# Side-chain replacements in an antibody Fv against an archaeal DUF424 protein

The site on this archaeal DUF424 domain-containing protein poses a problem of mixed chemistry. Acidic and basic side chains lie close together, among a few nonpolar residues and an exposed stretch of backbone. A binder must compensate the charges it buries while fitting the uncharged surface between them. All structures and outcomes here come from computer prediction, and none has been tested at the bench.

Target sequence: MPAPSPKWRRMDHKGFSVRTAAFQGRVLVNICDEELVGKVVEEGKLKVHLSKEFYSGEVVEKGEALRLIRTCSVVNLAGERSVSLAVENEIGTPEAIREIEDVPFLMIYKFSG

Starting Fv: VH: QVQLQQSDAELVKPGASVKISCKASGYNFTNLRIHWVKQKPEQGLEWIGYIKPENDKTKYNEKFKGKATLTADKSSSTAYMQLNSLTSEDSAVYFCKMRIIGYWGQGTTLTVSS VL: DIVMTQSQKFMSTSLGNRVSVTCKASQNVGSKLAWFQQKPGQSPKTLIYSADERKSGVPDRFTGSGSGTDFTLTINNVQSEDLAEYFCQQYNKYPHTFGGGTKLEIK

The prefixes H: and L: mark the binder's heavy and light chains, and unprefixed residues belong to the target. Numbering is sequential along each chain and follows no antibody scheme.

In the starting model, the heavy chain meets Pro94, the segment from Ile97 to Asp102, Glu43 and Glu80. The light chain mainly faces Lys14 and the helix carrying Arg81, Ser84 and Glu88. Each variant is built on and compared with the current lead, initially this design. Replacements are carried forward only when a variant becomes the lead.

(1) Replacing H:glycine 26 with leucine in CDR-H1 leaves predicted affinity essentially unchanged. The glycine only grazes Glu95, whereas the leucine rests against it, and H:Leu32 loses contact with Arg98. A nonpolar side chain probably gains little beside a charged residue at the rim.

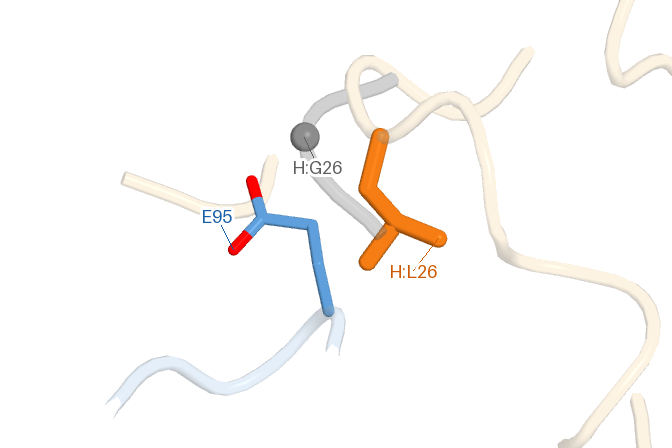
H:glycine 26 to leucine near Glu95, with the old side chain in gray, the new one in orange and target residues in blue. Dashes in these pictures mark polar contacts in a single prediction; some don't hold up in repeat predictions, and the text doesn't count them.

(2) H:tyrosine 103 to serine, in CDR-H3, makes little difference to predicted binding. The ring lies against Pro94, which the small serine does not reach. Elsewhere, the light chain's polar bonds to Lys14 disappear, while H:Asn28 meets Glu95 and L:Tyr49 meets Glu80. The ring appears dispensable in this setting.

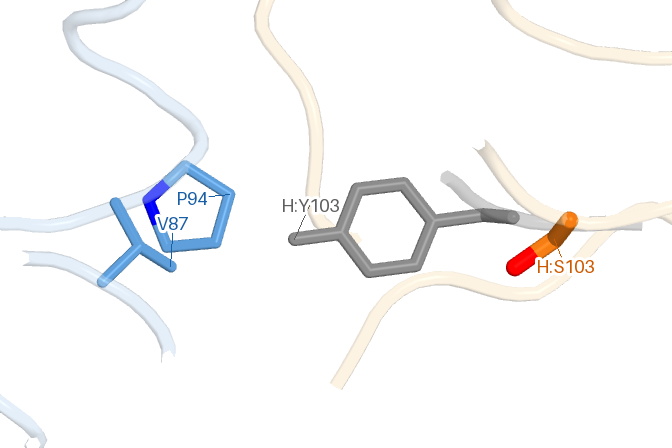
H:tyrosine 103 to serine, shown with Val87 and Pro94.

(3) With L:serine 31 to asparagine in CDR-L1, the Fv is about as likely to bind, by the model. The serine's contact with Lys14 gives way to a hydrogen bond from the longer amide to Glu35. Hydrogen bonds from H:Arg33 to Glu101 and from L:Ser50 to Lys14 are lost, so the exchange may simply balance.

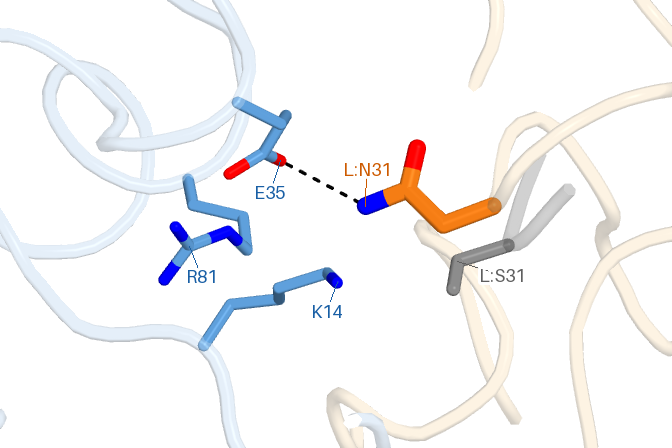
L:serine 31 to asparagine, shown with Lys14, Glu35 and Arg81.

(4) H:tyrosine 27 to alanine, in CDR-H1, is predicted to boost binding. The tyrosine only skims Pro94 and Glu95, and the alanine keeps a marginal contact with Glu95. Neighbouring H:Asn28 gains a hydrogen bond to the Ile97 backbone, and L:Tyr49 reaches Glu80, although the light chain loosens at Glu88. Removing a poorly engaged ring may let the loop settle differently. This variant becomes the current lead.

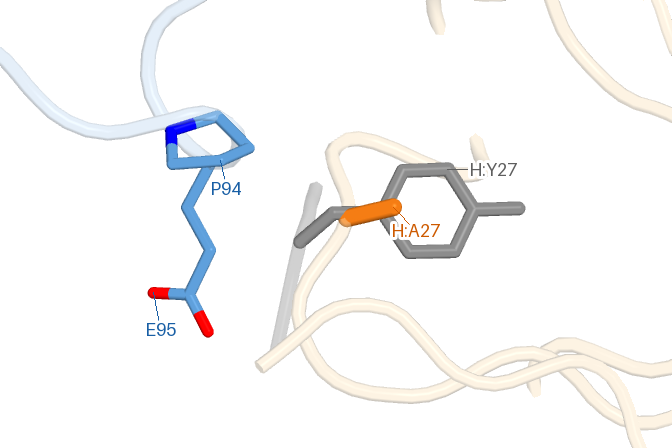
H:tyrosine 27 to alanine, shown with Pro94 and Glu95.

(5) This variant combines H:alanine 27 to tyrosine, L:serine 56 to asparagine in CDR-L2 and L:tyrosine 94 to lysine in CDR-L3. Predicted affinity decreases sharply. In the lead, L:Ser56 holds Glu88 through a backbone hydrogen bond, and L:Tyr94 lies against Asp102 and hydrogen-bonds to it. The model cannot place the variant reliably, so no new contacts can explain the loss. Undoing variant 4 and disturbing these light-chain contacts could each contribute.

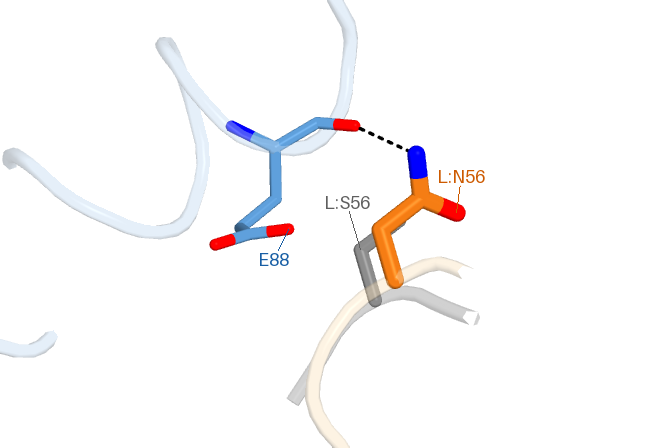
L:serine 56 to asparagine, shown with Glu88.

(6) Next come H:asparagine 31 to lysine in CDR-H1, H:asparagine 55 to tyrosine in CDR-H2 and L:lysine 55 to arginine in CDR-L2. The resulting Fv is more likely to bind, by the model. H:Lys31 keeps the backbone pairing with Glu99 but trades a hydrogen bond to Arg98 for potential repulsion from it. H:Tyr55 covers Glu43 and Gly44, where the asparagine hardly reached, and H:Lys57 gains a salt bridge to Glu43. L:Arg55 finds no lasting partner, its predecessor having only brushed Glu88. Closer engagement of Glu43 is a plausible cause, though no replacement is isolated. All three enter the current lead.

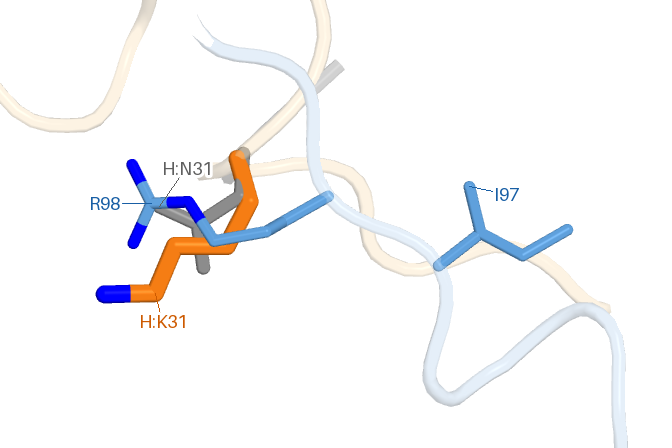
H:asparagine 31 to lysine, shown with Ile97 and Arg98.

(7) H:arginine 33 to lysine, in CDR-H1, is predicted to diminish binding greatly. The arginine forms salt bridges with both Glu43 and Asp102. The lysine retains Asp102 and the backbone bond to Glu99 but loses Glu43, as does H:Lys57, while H:Tyr55 leaves Gly44. Charge alone is therefore insufficient, and the broad guanidinium group probably spans these acids in a way that a compact amine cannot.

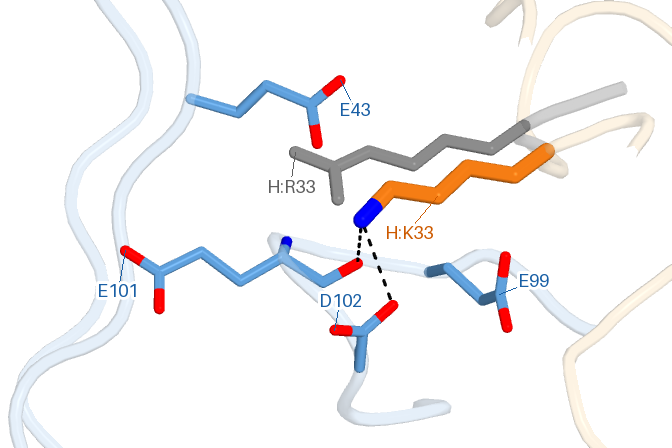
H:arginine 33 to lysine, shown with Glu43, Glu99, Glu101 and Asp102.

(8) With H:asparagine 28 to phenylalanine in CDR-H1, H:arginine 99 to isoleucine in CDR-H3 and L:aspartate 52 to threonine in CDR-L2, predicted affinity decreases. The phenylalanine cannot supply the side-chain hydrogen bond to the Ile97 backbone and merely brushes Glu95. The isoleucine gives up the salt bridge to Glu80 and the contact with Ile97, finding no substitute. The threonine exchanges a salt bridge to Lys14 for a backbone contact at Asp12. New contacts from H:Ile100 apparently fail to offset these polar losses.

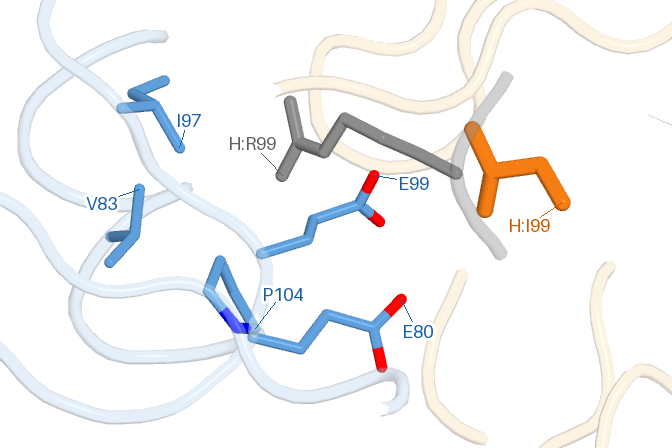
H:arginine 99 to isoleucine, shown with Glu80, Val83, Ile97, Glu99 and Pro104.

(9) H:leucine 32 to tryptophan in CDR-H1, H:tyrosine 55 to leucine and the framework replacement L:tyrosine 49 to serine make the Fv far less likely to bind, by the model. H:Leu32 runs along Ile97, Arg98 and Glu99, whereas the bulky indole contacts Pro94 and Ile97 and abandons the strand. H:Leu55 still covers Glu43 and Gly44. L:Ser49 loses the ring's contacts with Glu80 and Arg81, and L:Asp52 releases Lys14. Poorer fit at both strand and helix may underlie the loss.

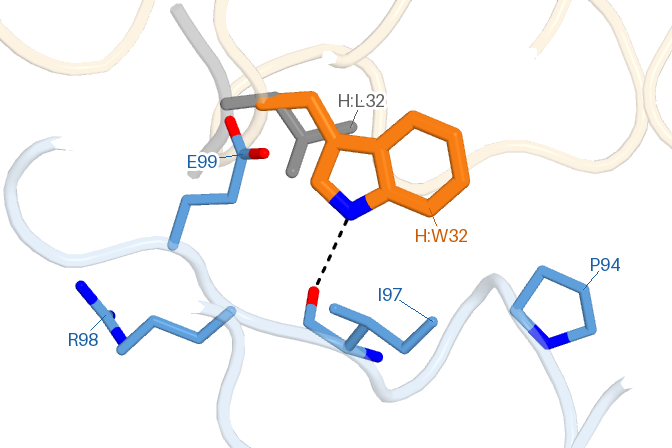
H:leucine 32 to tryptophan, shown with Pro94, Ile97, Arg98 and Glu99.

(10) H:alanine 27 to tyrosine, H:leucine 32 to isoleucine and, in CDR-H3, H:isoleucine 101 to leucine are together predicted to boost binding. H:Ile101 contacts only Glu80, but the leucine, which branches farther from the backbone, settles among Ser84, Val87, Pro94 and Ile97. The restored tyrosine now lies against Pro94, and H:Ile32 retains its predecessor's partners. L:Arg55 gains a hydrogen bond to Ser84 and H:Ile100 reaches Pro104, while the bonds gained earlier by H:Asn28 and H:Lys57 lapse. Filling the largely nonpolar patch is a likely explanation, although the three effects cannot be separated. This variant becomes the current lead.

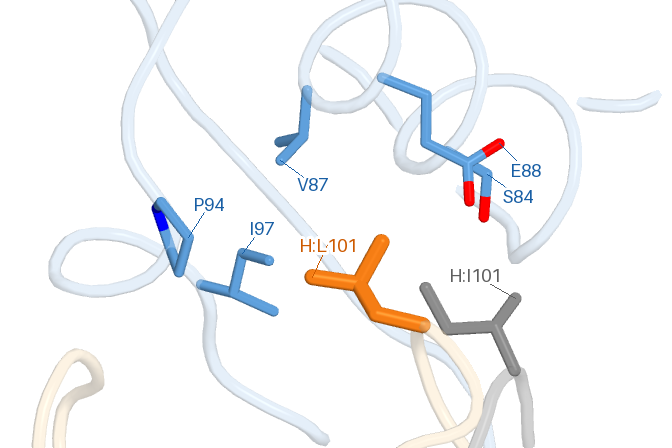
H:isoleucine 101 to leucine, with the old binder laid onto the new pose, shown with Ser84, Val87, Glu88, Pro94 and Ile97.

(11) Combining H:arginine 99 to leucine, H:leucine 101 to isoleucine and L:arginine 55 to tyrosine makes predicted affinity decrease steeply. H:Leu99 loses the salt bridge to Glu80 and the hydrogen bond to the Asp102 backbone. H:Ile101 keeps only Ile97 from the patch. L:Tyr55 scarcely reaches Glu88, where the arginine formed a salt bridge alongside its bond to Ser84. L:Lys32 picks up Glu80, but this seemingly cannot make up for weaker charge pairing and packing together.

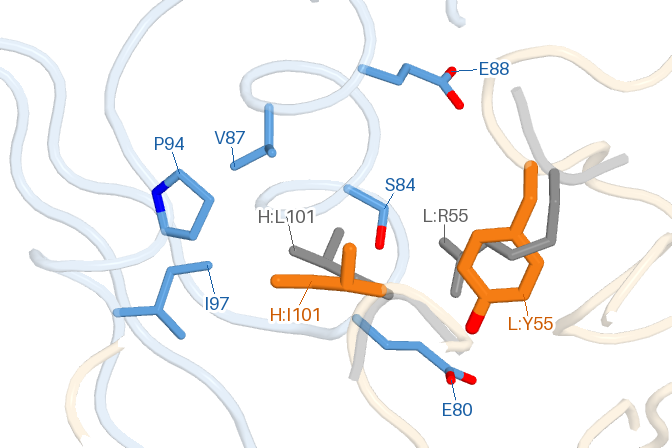
H:leucine 101 to isoleucine and L:arginine 55 to tyrosine, shown with Glu80, Ser84, Val87, Glu88, Pro94 and Ile97.

(12) H:lysine 31 to glutamate, L:serine 31 to glutamate and L:tyrosine 49 to lysine are predicted to diminish binding. Each creates a salt bridge: H:Glu31 with the formerly repulsive Arg98, L:Glu31 with Arg81 and L:Lys49 with Glu88. However, the tyrosine's cover over Glu80 and Arg81 goes, as do the contacts of H:Ile32 with Glu99 and H:Ile100 with Glu80. Charged groups are costly to take out of water, so the new pairs may not repay the lost packing.

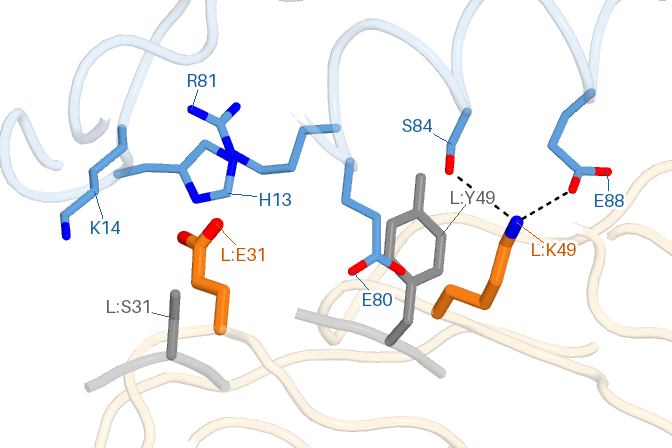
L:tyrosine 49 to lysine and L:serine 31 to glutamate, shown with His13, Lys14, Glu80, Arg81, Ser84 and Glu88.

(13) A variant with H:glycine 26 to asparagine, H:arginine 33 to asparagine and L:arginine 55 to valine is less likely to bind, by the model. H:Asn26 points to no steady partner, and the glycine was only marginally involved. H:Asn33 keeps the backbone bond to Glu99 and hydrogen-bonds to Asp102, but is neutral and falls short of Glu43. L:Val55 forfeits the bonds to Ser84 and Glu88. Shortening both arginines probably outweighs the salt bridges gained by H:Lys57 and H:Arg99.

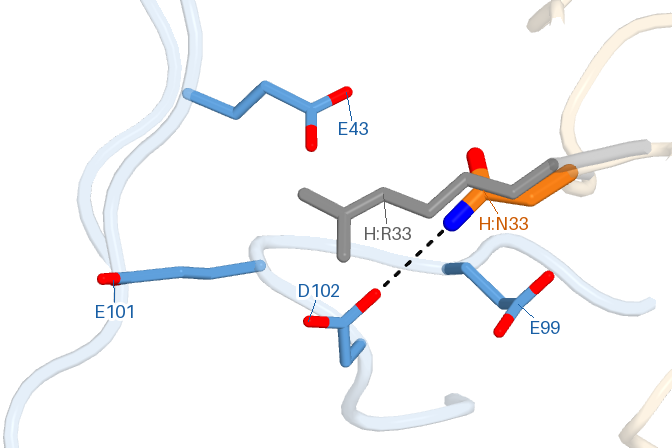
H:arginine 33 to asparagine, shown with Glu43, Glu99, Glu101 and Asp102.

(14) L:aspartate 52 to lysine has no appreciable effect on predicted affinity. The salt bridge to Lys14 disappears, but the lysine lies along Asp12 and hydrogen-bonds to its backbone, while L:Glu53 gains a bond to His13. This edge of the site seems to offer alternative partners for either charge, which makes this position a less likely source of the loss in variant 8.

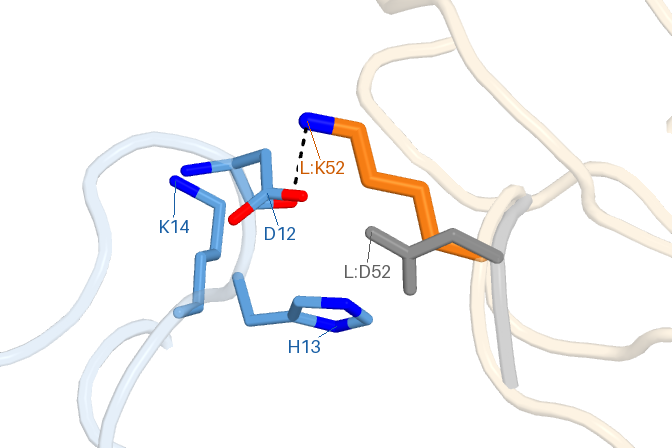
L:aspartate 52 to lysine, shown with Asp12, His13 and Lys14.

(15) For L:tyrosine 49 to tryptophan, predicted affinity decreases. Both rings lie against Glu80, Arg81 and Ser84, so the direct contacts do not explain the result. Nearby, H:Leu101 loses Ser84 and L:Glu53 no longer rests on Arg81, suggesting that the larger indole crowds its neighbours.

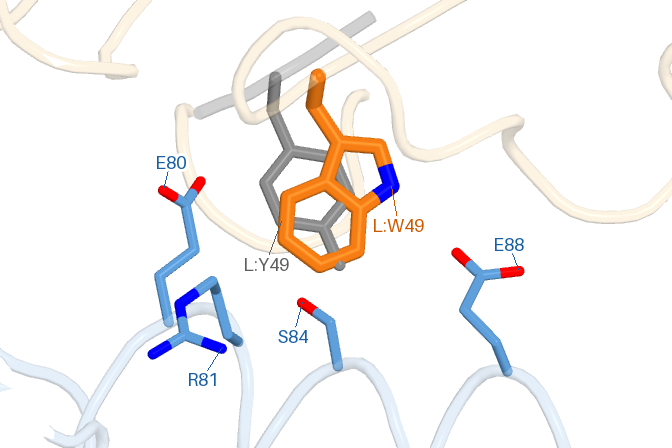
L:tyrosine 49 to tryptophan, shown with Glu80, Arg81, Ser84 and Glu88.

(16) H:leucine 101 to alanine, L:serine 50 to glycine in CDR-L2 and L:tyrosine 91 to asparagine in CDR-L3 are predicted to diminish binding. None of the smaller residues stays in touch with the target. The alanine vacates the patch around Val87, the glycine loses Lys14 and Arg81, and the asparagine drops the tyrosine's packing and hydrogen bond at Glu80. Lost surface contact is the probable cause, though each position's share is unknown.

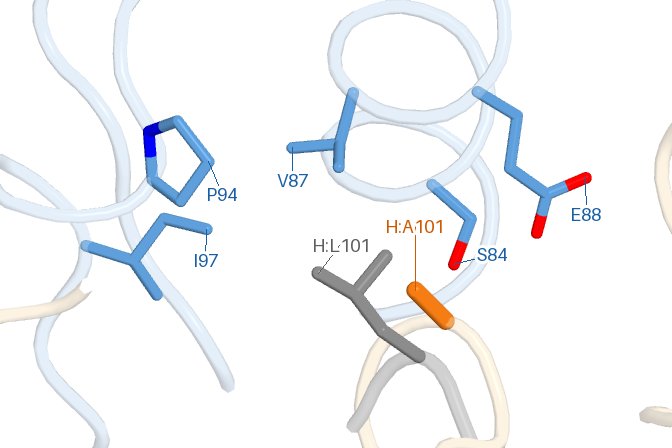
H:leucine 101 to alanine, shown with Ser84, Val87, Glu88, Pro94 and Ile97.

(17) H:tyrosine 27 to alanine, H:arginine 33 to tyrosine and L:tyrosine 49 to histidine leave predicted binding roughly level. H:Ala27 largely withdraws from Pro94, and H:Asn28 regains the Ile97 backbone. H:Tyr33 forms no salt bridges, yet hydrogen-bonds to Glu43 and keeps the backbone bonds with Glu99 and Glu101, while H:Lys57 pairs with Glu43. L:His49 still covers Glu80 and Arg81. Unlike lysine or asparagine, tyrosine at H:33 reaches Glu43, which may explain its tolerance, although the other replacements could mask a cost.

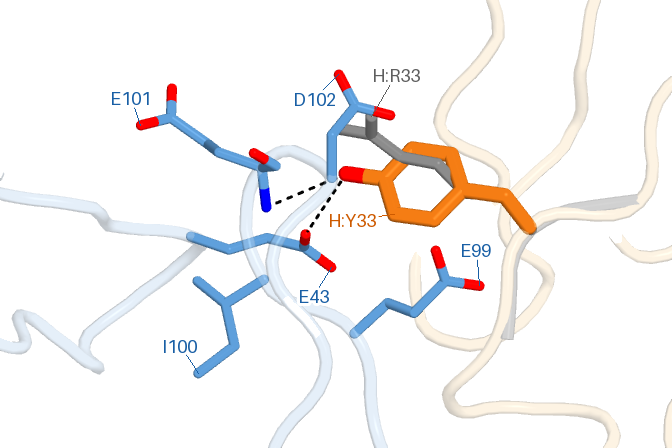
H:arginine 33 to tyrosine, shown with Glu43, Glu99, Ile100, Glu101 and Asp102.

(18) With H:tyrosine 27 to proline, L:tyrosine 49 to arginine and L:serine 56 to proline, the Fv is much less likely to bind, by the model. Contacts at H:27 and H:Val2 shift from Pro94 to Glu95. L:Arg49 forms a salt bridge to Glu80 and a hydrogen bond to Ser84 but leaves Arg81, while L:Pro56 still meets Glu88. The prolines may distort their loops, and a cation again replaces the ring beside Arg81, but neither effect is isolated.

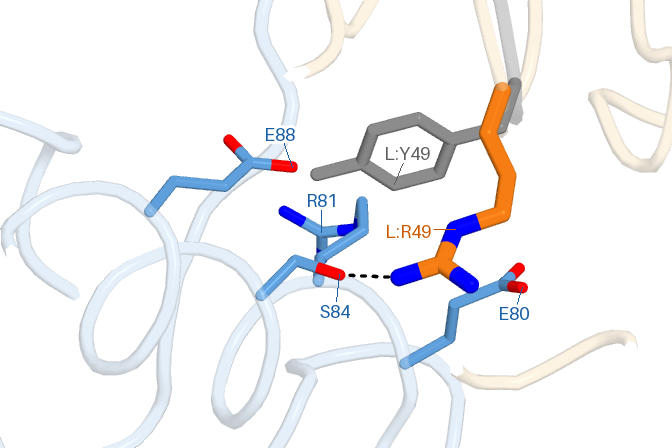
L:tyrosine 49 to arginine, shown with Glu80, Arg81, Ser84 and Glu88.

The best design overall is variant 10, with a confidently modelled interface and a predicted affinity far above that of the start. It carries H:Lys31, H:Ile32, H:Tyr55, H:Leu101 and L:Arg55, with H:27 back at its original tyrosine.

Final Fv: VH: QVQLQQSDAELVKPGASVKISCKASGYNFTKIRIHWVKQKPEQGLEWIGYIKPEYDKTKYNEKFKGKATLTADKSSSTAYMQLNSLTSEDSAVYFCKMRILGYWGQGTTLTVSS VL: DIVMTQSQKFMSTSLGNRVSVTCKASQNVGSKLAWFQQKPGQSPKTLIYSADERRSGVPDRFTGSGSGTDFTLTINNVQSEDLAEYFCQQYNKYPHTFGGGTKLEIK

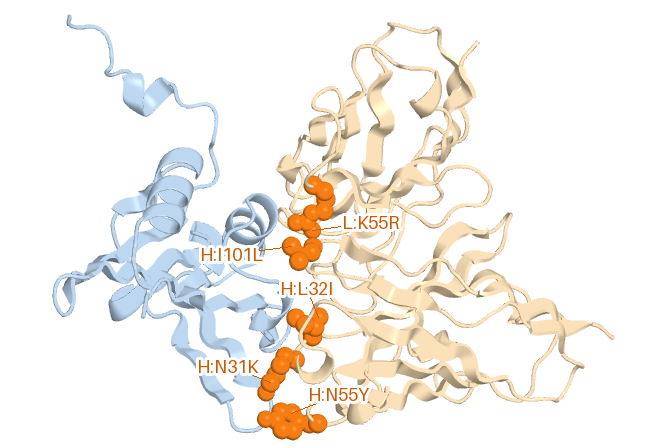
The whole final complex, with the target in pale blue, the binder in pale orange and side chains that differ from the start as orange spheres.

For this target, the predictions favor long polar side chains directed at its acids. Arginine at H:33 spans Glu43 and Asp102, and tyrosine is a possible alternative, seen only in combination. H:Arg99 pairs with Glu80 and L:Arg55 with Glu88, and every variant that removes either fares worse, though always alongside other replacements. Backbone bonds from H:31 and H:33 to Glu99 align the binder with the strand, while L:Tyr91 and L:Tyr94 add hydrogen bonds to Glu80 and Asp102.

Between these polar anchors, the predictions favor closely sized packing groups: leucine at H:101 against Val87, Pro94 and Ile97, isoleucine or leucine at H:32, and a ring no larger than tyrosine at L:49. Single replacements at H:26, H:103, L:31 and L:52 are tolerated, and the preference at H:27 appears to depend on context. The clearest choices to avoid are lysine at H:33 and tryptophan at L:49. Combined variants also argue against nonpolar residues at H:99, shrinking H:101, and trading the L:49 ring for a salt bridge.